# Nanobody edits against a PWI domain-containing protein

The target is a PWI domain-containing protein from Rodentolepis nana.

Target sequence, possibly one domain of the protein: MLTGSIITLTPKARQELEKWCVNKLSAFQTGNVDIPTLISVLCDMEEDQDVLECIESSFGKSQRVSNFSKAFVEKRANLMGATA

Starting nanobody, numbered sequentially along the chain: QVQLVESGGGLVQAGGSLRLSCAASGRISGVYSMGWFRQAPGKEREFVAVVIRVVRRTDYAHSVKGRFTISRDNAKNTVYLQMNSLKPEDTAVYYCAVKRFPSRRGGEFYWGQGTQVTVSS

Backbone model:
């Protein structure tokens, strides 16, 4: 039963997105950030506009954070758009 | 989506201690933060304590610093509030609260039904 208009990743696409996140976030100073939890939060998001806020709350504001946010949104769209 | 069950409330004399528990279930892998608010009769609900899971940080309201300690058990998806040196002004219904995402609008709060804490003088 479809429940609405939400973009839904297939299990394979979600796994690829998670792997991509692990790779991209490996370059960040992770300090007190729980990376597995962060990735789970990001991949569970249904709204792209929340992604920047989530990354900023984790790492602070910076161009690197902004770039990651844009890259994440684009990567997710590409994984969905491969079928459309 | 997220279900919250509080326990541990009750009646205690001033100077005493209580430990509140909040068990979270449902879709909990993506939980950003867990915390406690309280509401005394005739007052607005107020912040007490929070654990931010993503950045491993805790924060407290000024009125409870040094007396209350928030902690978590990630294996059980449970957060605790240890309340020491209780005062009559701590009397309130205590609510567990969860945010799945760090939305600035606060629209993604999930609330428990609350547990009563009564501190007699």
């Amino acid at each position: 039963m479809l429940t609405g208009s939400i973009i839904t990743l297939t299990p394979k696409a979600r796994q690829e997105l998670e792997k991509w996140c692990v790779n991209k976030l490996s370059a960040f100073q992770t300090g007190n950030v729980d990376i597995p939890t962060l990735i789970s939060v990001l991949c569970d998001m249904e709204e792209d506009q929340d992604v920047l806020e989530c990354i900023e709350s984790s790492f602070g504001k910076s161009q690197r954070v902004s770039n990651f946010s844009k890259a994440f949104v684009e990567k997710r769209a590409n994984l969905m758009g491969a079928t459309a | 989506q997220v279900q919250l069950v509080e326990s541990g409330g009750g009646l205690v004399q001033a100077g005493g201690s209580l430990r509140l528990s909040c068990a979270a279930s449902g879709r909990i892998s993506g939980v950003y933060s867990m915390g406690w608010f309280r509401q005394a009769p005739g007052k607005e609900r107020e912040f007490v304590a929070v654990v931010i899971r993503v950045v491993r940080r805790t924060d407290y309201a000024h009125s409870v610093k040094g007396r209350f300690t928030i902690s978590r058990d990630n294996a059980k998806n449970t957060v605790y509030l240890q309340m020491n040196s209780l005062k009559p002004e701590d009397t309130a219904v205590y609510y567990c609260a969860v945010k799945r995402f760090p939305s600035r609008r606060g629209g993604e709060f999930y609330w428990g039904q609350g547990t009563q804490v009564t501190v007699s003088s």

All structures and binding effects here are computed predictions, with no experimental measurement behind them.

1. What does V54K/R104H do to the starting design? Predicted binding is far weaker, and the mutant has no reliable placement on the target. The binder's Val54, in CDR2, had a backbone hydrogen bond with target Asp34 and rested against Leu38, while its Arg104, in CDR3, formed a salt bridge with target Glu53. Lysine may put a charge into a nonpolar contact, and mostly neutral histidine may lose the bridge. Either could be responsible.

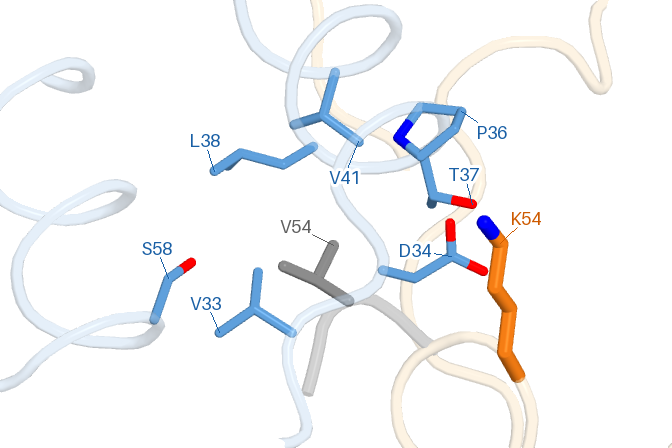
V54K, laid onto the earlier pose near target Asp34 and Leu38, with the old side chain gray, the new one orange and target residues blue. Dashes in these pictures mark polar contacts in a single prediction; some don't hold up in repeat predictions, and the text doesn't count them.

2. How does R53F, in CDR2, compare with the start? It scores above it and becomes the running best. The binder's Arg53 leaned on target Thr37 without forming a salt bridge, and Phe53 only grazes Thr37 and Asp34. Added contact does not explain the gain, though shedding an unpaired charge at the interface might.

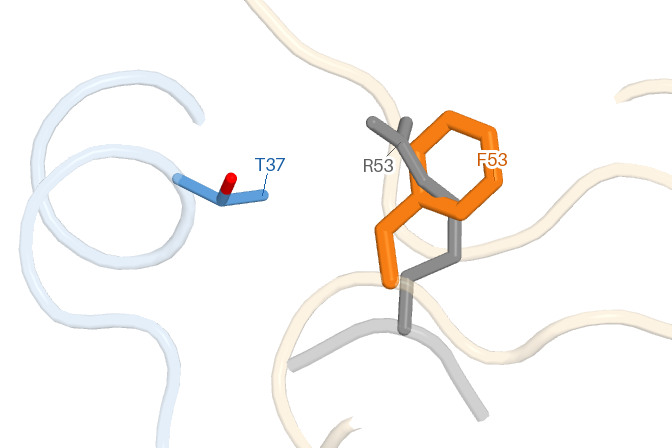
R53F beside target Thr37.

3. What happens with Y32L/V55M? The mutant scores far below the running best and finds no dependable pose. In the running best, the binder's Tyr32, in CDR1, lightly touches target Val41 and Ser57, and its Val55, in CDR2, lies against target Ser58. Leucine removes a ring and a hydroxyl, while methionine lengthens a short, branched side chain. This pairing cannot separate the two effects.

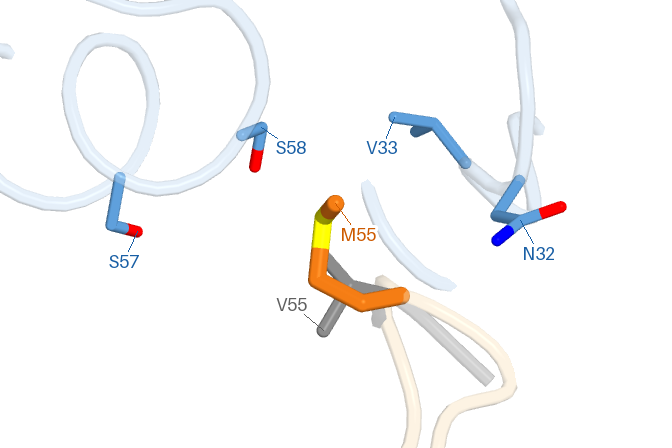
V55M near target Val33 and Ser58.

4. How does Y32L/V55M/S103R fare? Predicted binding is again much weaker than for the running best, with no trustworthy complex. The binder's Ser103, in CDR3, only brushed target Glu53. Arginine could in principle pair with that acid, but it does not make up for the other two edits.

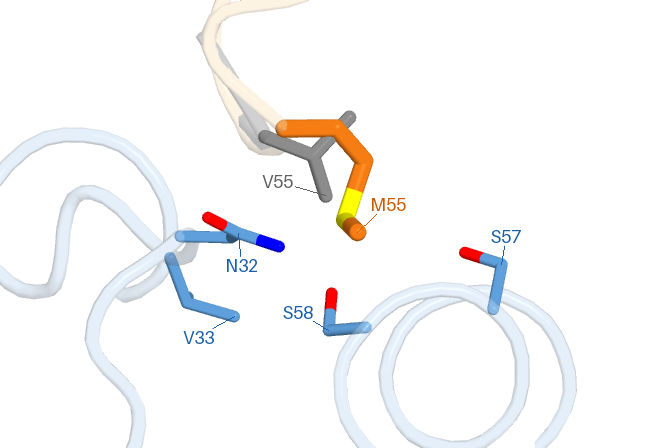
V55M among target Asn32, Val33, Ser57 and Ser58.

5. What about Y32L alone? It is far inferior to the running best by the score, and the model cannot place it convincingly. This edit is therefore enough to account for the previous two losses. The binder's Tyr32 has only light contact with target Val41 and Ser57, so its size and shape may matter more than those contacts suggest, perhaps by supporting the binding loops.

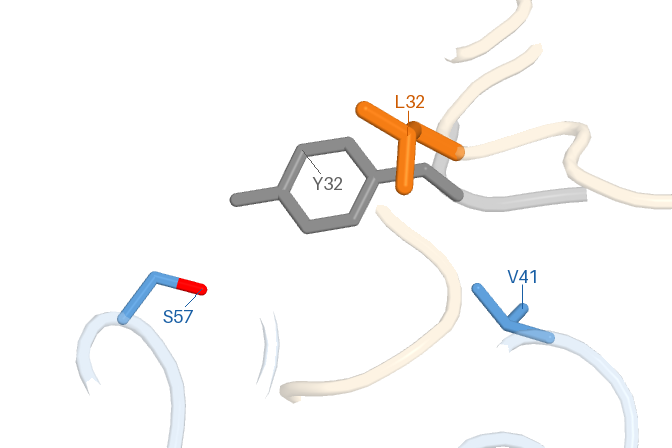
Y32L near target Val41 and Ser57.

6. Where does R56Q/P102F/R104K land? It scores below the running best. The binder's Arg56, in CDR2, formed a salt bridge with target Asp34 and a hydrogen bond to the Val33 backbone. Neutral Gln56 still touches Asp34 but bonds to the Asn32 backbone instead, and the bridge from binder Arg72 to Asp34 also disappears. In CDR3, Phe102 extends proline's contact with target Cys54 to Glu53 and Ser57, while Lys104 keeps its hold on Glu53 but sits near the like-charged target Lys61. The poorer charge pairing plausibly outweighs the wider packing.

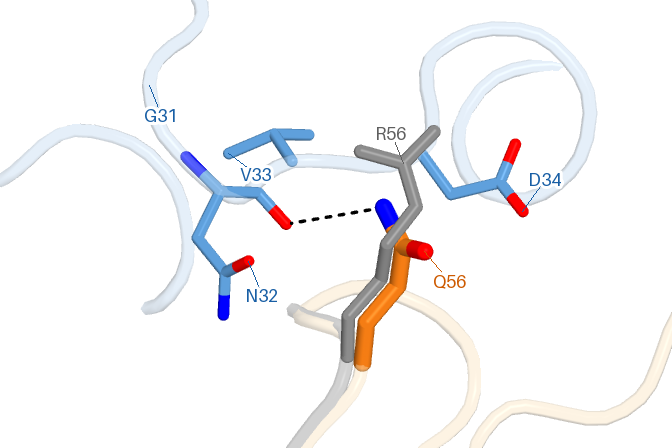
R56Q beside target Asn32, Val33 and Asp34.

7. What is the effect of S29D/R100I/R104S? Predicted binding is far weaker than for the running best, and no credible pose emerges. The binder's Ser29, in CDR1, hydrogen-bonded to target Arg14 and Asp44, while in CDR3 Arg100 skimmed Val41 and Asp44 and Arg104 lay against Glu53. Adding an acid and removing two positive charges probably suits this acidic surface poorly, although no edit is isolated.

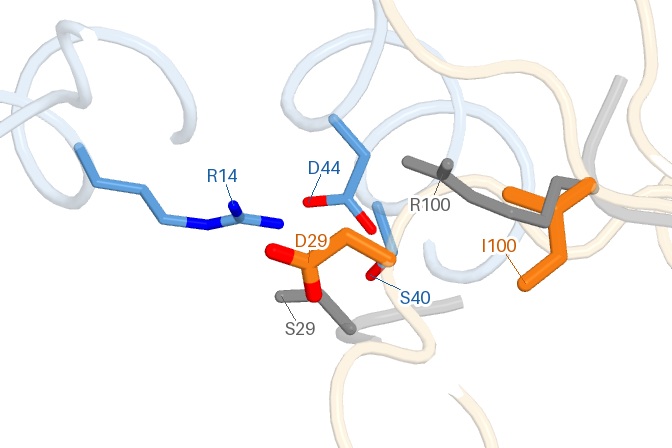
S29D/R100I, laid onto the earlier pose near target Arg14, Ser40 and Asp44.

8. How does V31I/V54I perform? It falls far below the running best by the score, without a settled pose. Each edit adds just one carbon. The binder's Val31, in CDR1, had slight contact with target Thr37 and Val41, whereas its Val54 packed against Leu38 and shared a backbone hydrogen bond with Asp34. Crowding at the more closely fitted position 54 is a reasonable guess.

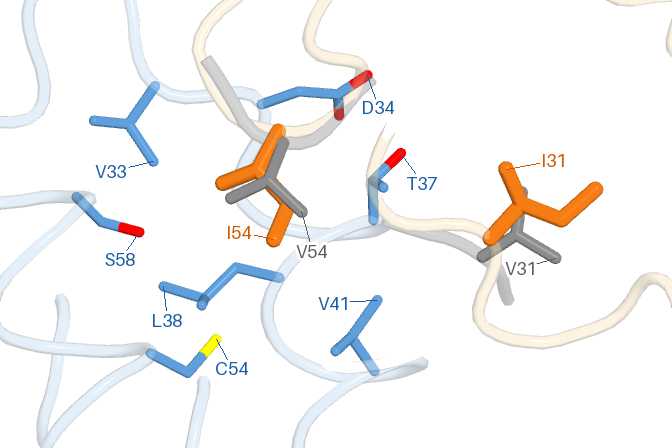
V31I/V54I near target Asp34, Thr37, Leu38 and Val41.

9. What follows from V55F/R104I? The mutant is greatly inferior to the running best by the score, and its position on the target is uncertain. A rigid ring may not fit where the binder's Val55 met target Ser58. Isoleucine also takes away the positive charge that binder Arg104 held beside target Glu53. The loss could come from either change or both.

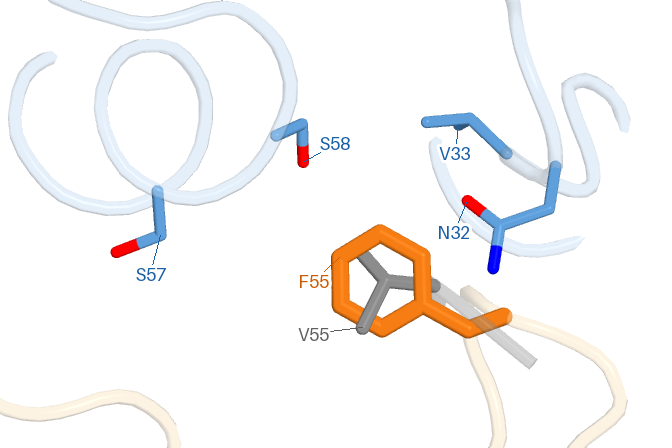
V55F near target Val33, Ser57 and Ser58.

10. What does F53I change? Predicted binding is about the same, so the running best keeps Phe53. The binder's Ile53 sits more firmly against target Thr37, but its Arg72 loses the bridge to Asp34 and its Arg104 loses contact with Glu53. These shifts may cancel, and position 53 does not appear to need an aromatic ring.

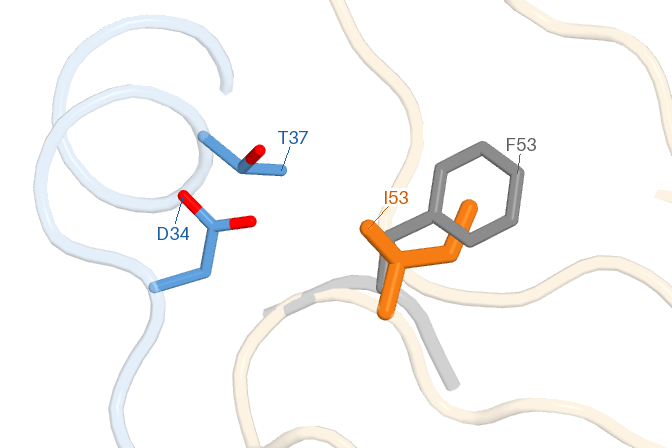
F53I beside target Asp34 and Thr37.

11. How does V54K/R56S/S103I compare? It scores far below the running best and yields no reliable complex. Lysine again replaces the binder's Val54 beside nonpolar target Leu38, and serine cannot reproduce the salt bridge from binder Arg56 to target Asp34. Binder Ser103 gives up only a faint contact with Glu53. The two CDR2 edits are the likelier causes, since both disturb the hold around Asp34.

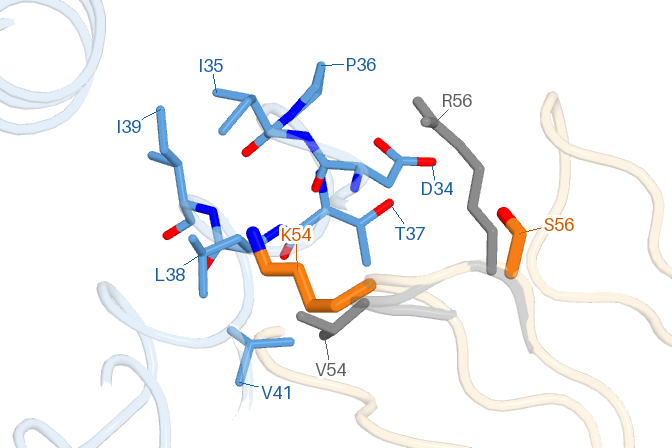
V54K/R56S, laid onto the earlier pose near target Asp34, Thr37 and Leu38.

12. What comes of I28N/Y32H, both in CDR1? Predicted binding is much weaker than for the running best, with no convincing placement. The binder's Ile28 just reached target Asp44, and its Tyr32 just reached Val41 and Ser57. Histidine keeps a ring but is smaller and more polar, so the result fits a need for tyrosine's bulk. Polar Asn28 could also unsettle the loop.

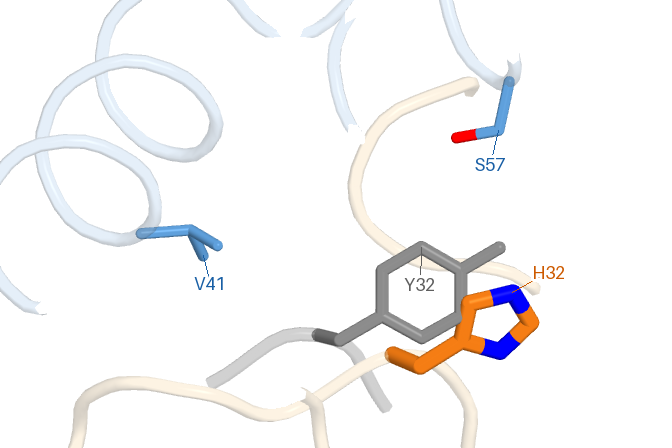
Y32H near target Val41 and Ser57.

13. Where does S29L/F53Y/F101Y stand? By the score it is far inferior to the running best, and the pose is unresolved. Leucine lacks the hydroxyl with which binder Ser29 bonded to target Arg14 and Asp44. The other edits each add a hydroxyl, one to binder Phe53 near Asp34 and Thr37, the other to Phe101, which packed against target Val41, Asp44 and Met45. Lost hydrogen bonds or crowding could explain the drop.

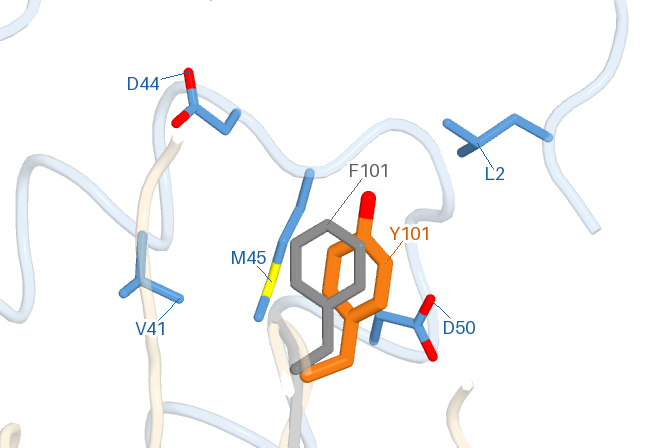
F101Y near target Val41, Asp44 and Met45.

14. What does V31I/F101S/G107E do? Predicted binding is stronger, and all three edits join R53F in the running best. The binder's Ser101 gives up phenylalanine's packing and only grazes target Met45 and Asp50. Its Ile31 touches Thr37 and Val41 as lightly as valine did, and position 107 in CDR3 has no lasting target contact before or after.

Elsewhere, binder Arg27 gains a salt bridge to Asp44, the Gly30 backbone bonds to Ser40, and Tyr32 settles against Val41. Binder Ser29 loses some hydrogen bonds and Arg72 its bridge to Asp34. A smaller residue at 101 may let CDR1 seat better, but no edit can be credited alone. Since V31I is tolerated here, V54I becomes the main suspect in mutant 8.

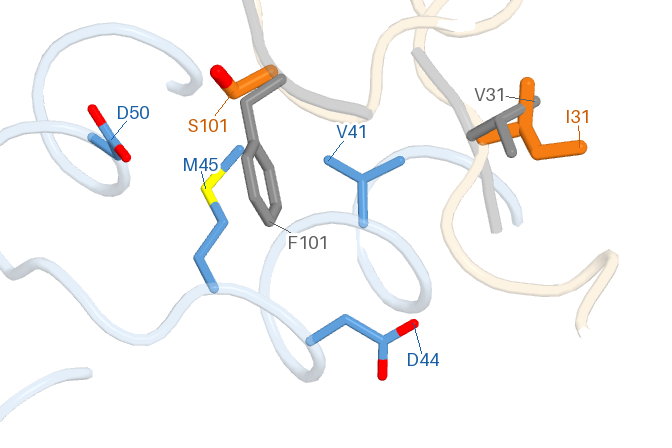
V31I/F101S near target Val41, Asp44, Met45 and Asp50.

15. What is the result of R100Q/S103R, both in CDR3? The mutant scores far below the running best. The binder's Arg103 makes a salt bridge with target Asp50 and packs against Asp50 and Glu53, which serine only brushed. However, Gln100 loses arginine's light contact with target Asp44, and binder Tyr32 no longer packs on Val41. Arg100 may contribute through its charge near Asp44 or by organizing the loops.

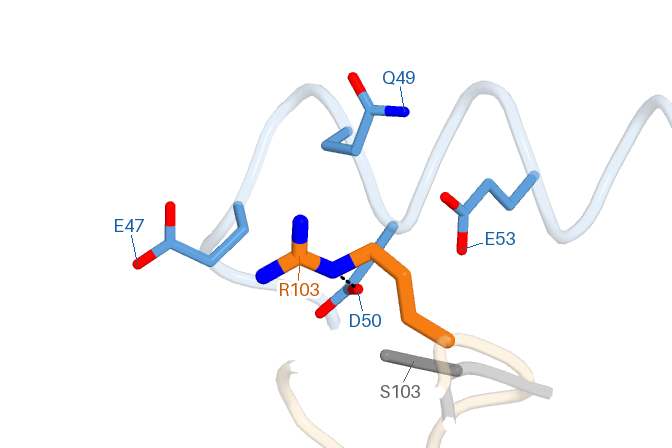
S103R near target Asp50 and Glu53.

16. How does V55M/S103R fare? It is superior by the score, and both edits enter the running best. The binder's Met55 loses valine's backbone hydrogen bond to target Asn32 but reaches Val33 as well as Ser58, as suits a long, flexible, nonpolar side chain. Binder Arg103 again pairs with Asp50, while Val54 gains packing on Thr37 and Arg56 on Asn32. The two edits share the credit, and the result points to R100Q as the likely problem in mutant 15.

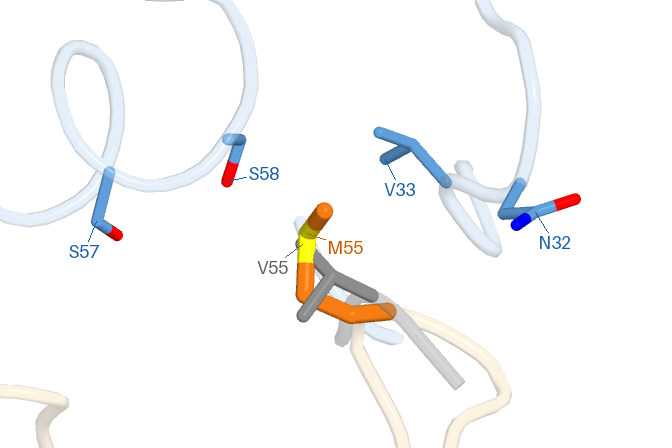
V55M beside target Val33 and Ser58.

17. What happens with G30T/R56Y/R100F? Predicted binding is far weaker than for the running best. The binder's Thr30 packs against target Val41 and Asp44 and bonds to Asp44, but glycine's backbone bond to Ser40 is gone. Binder Tyr56 forms backbone hydrogen bonds with Asn32 while giving up the Asp34 salt bridge, and Phe100 only skims Met45. Binder Tyr32 gains a bond to Ser57, and Val54 loses its packing on Thr37. The new contacts probably cannot offset removing two arginines from an acidic interface.

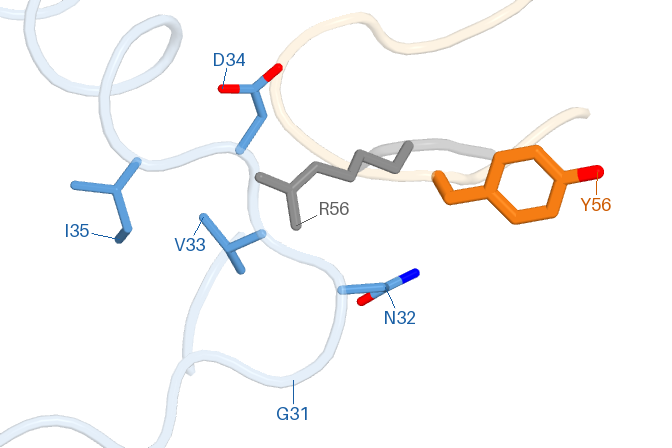
R56Y beside target Asn32, Val33 and Asp34.

18. How does Y32L behave on the current running best? It scores far below it and has no dependable pose. The binder's Tyr32 now packs against target Val41 and Cys54, a span that shorter leucine probably cannot cover. The same single edit has thus caused a large predicted loss in two backgrounds.

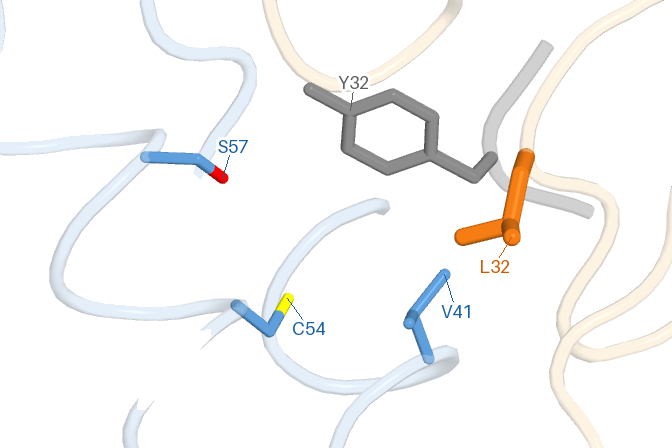
Y32L near target Val41, Cys54 and Ser57.

The overall best is mutant 16, which carries V31I/R53F/V55M/F101S/S103R/G107E. Its predicted binding is far stronger than that of the start, and its modelled interface is moderately confident.

Its sequence is: QVQLVESGGGLVQAGGSLRLSCAASGRISGIYSMGWFRQAPGKEREFVAVVIFVMRRTDYAHSVKGRFTISRDNAKNTVYLQMNSLKPEDTAVYYCAVKRSPRRRGEEFYWGQGTQVTVSS

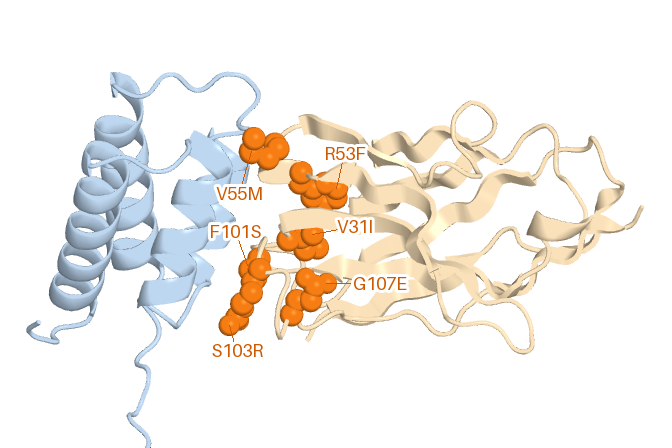
The whole final complex, with the target pale blue, the binder pale orange and side chains that differ from the start as orange spheres.

For this target, the predictions favor a binder that meets the acidic residues with arginines: Arg27 at target Asp44, Arg56 at Asp34 and Arg103 at Asp50. They also favor small residues in CDR1, with binder Ser29 hydrogen-bonding to Asp44 and the Gly30 backbone to Ser40 and Asp44.

The packing they favor comes from the binder's Tyr32 on target Val41 and Cys54, compact Val54 on Thr37, Leu38 and Val41, flexible Met55 on Val33 and Ser58, and Pro102 on Cys54. Binder position 53 does well with nonpolar phenylalanine or isoleucine, and position 101 can be small.

The clearest edit to avoid is leucine in place of the binder's Tyr32. The predictions also argue against enlarging or charging its Val54 and against replacing its Ser29, Arg56, Arg100 or Arg104, although those changes were only tried alongside other edits.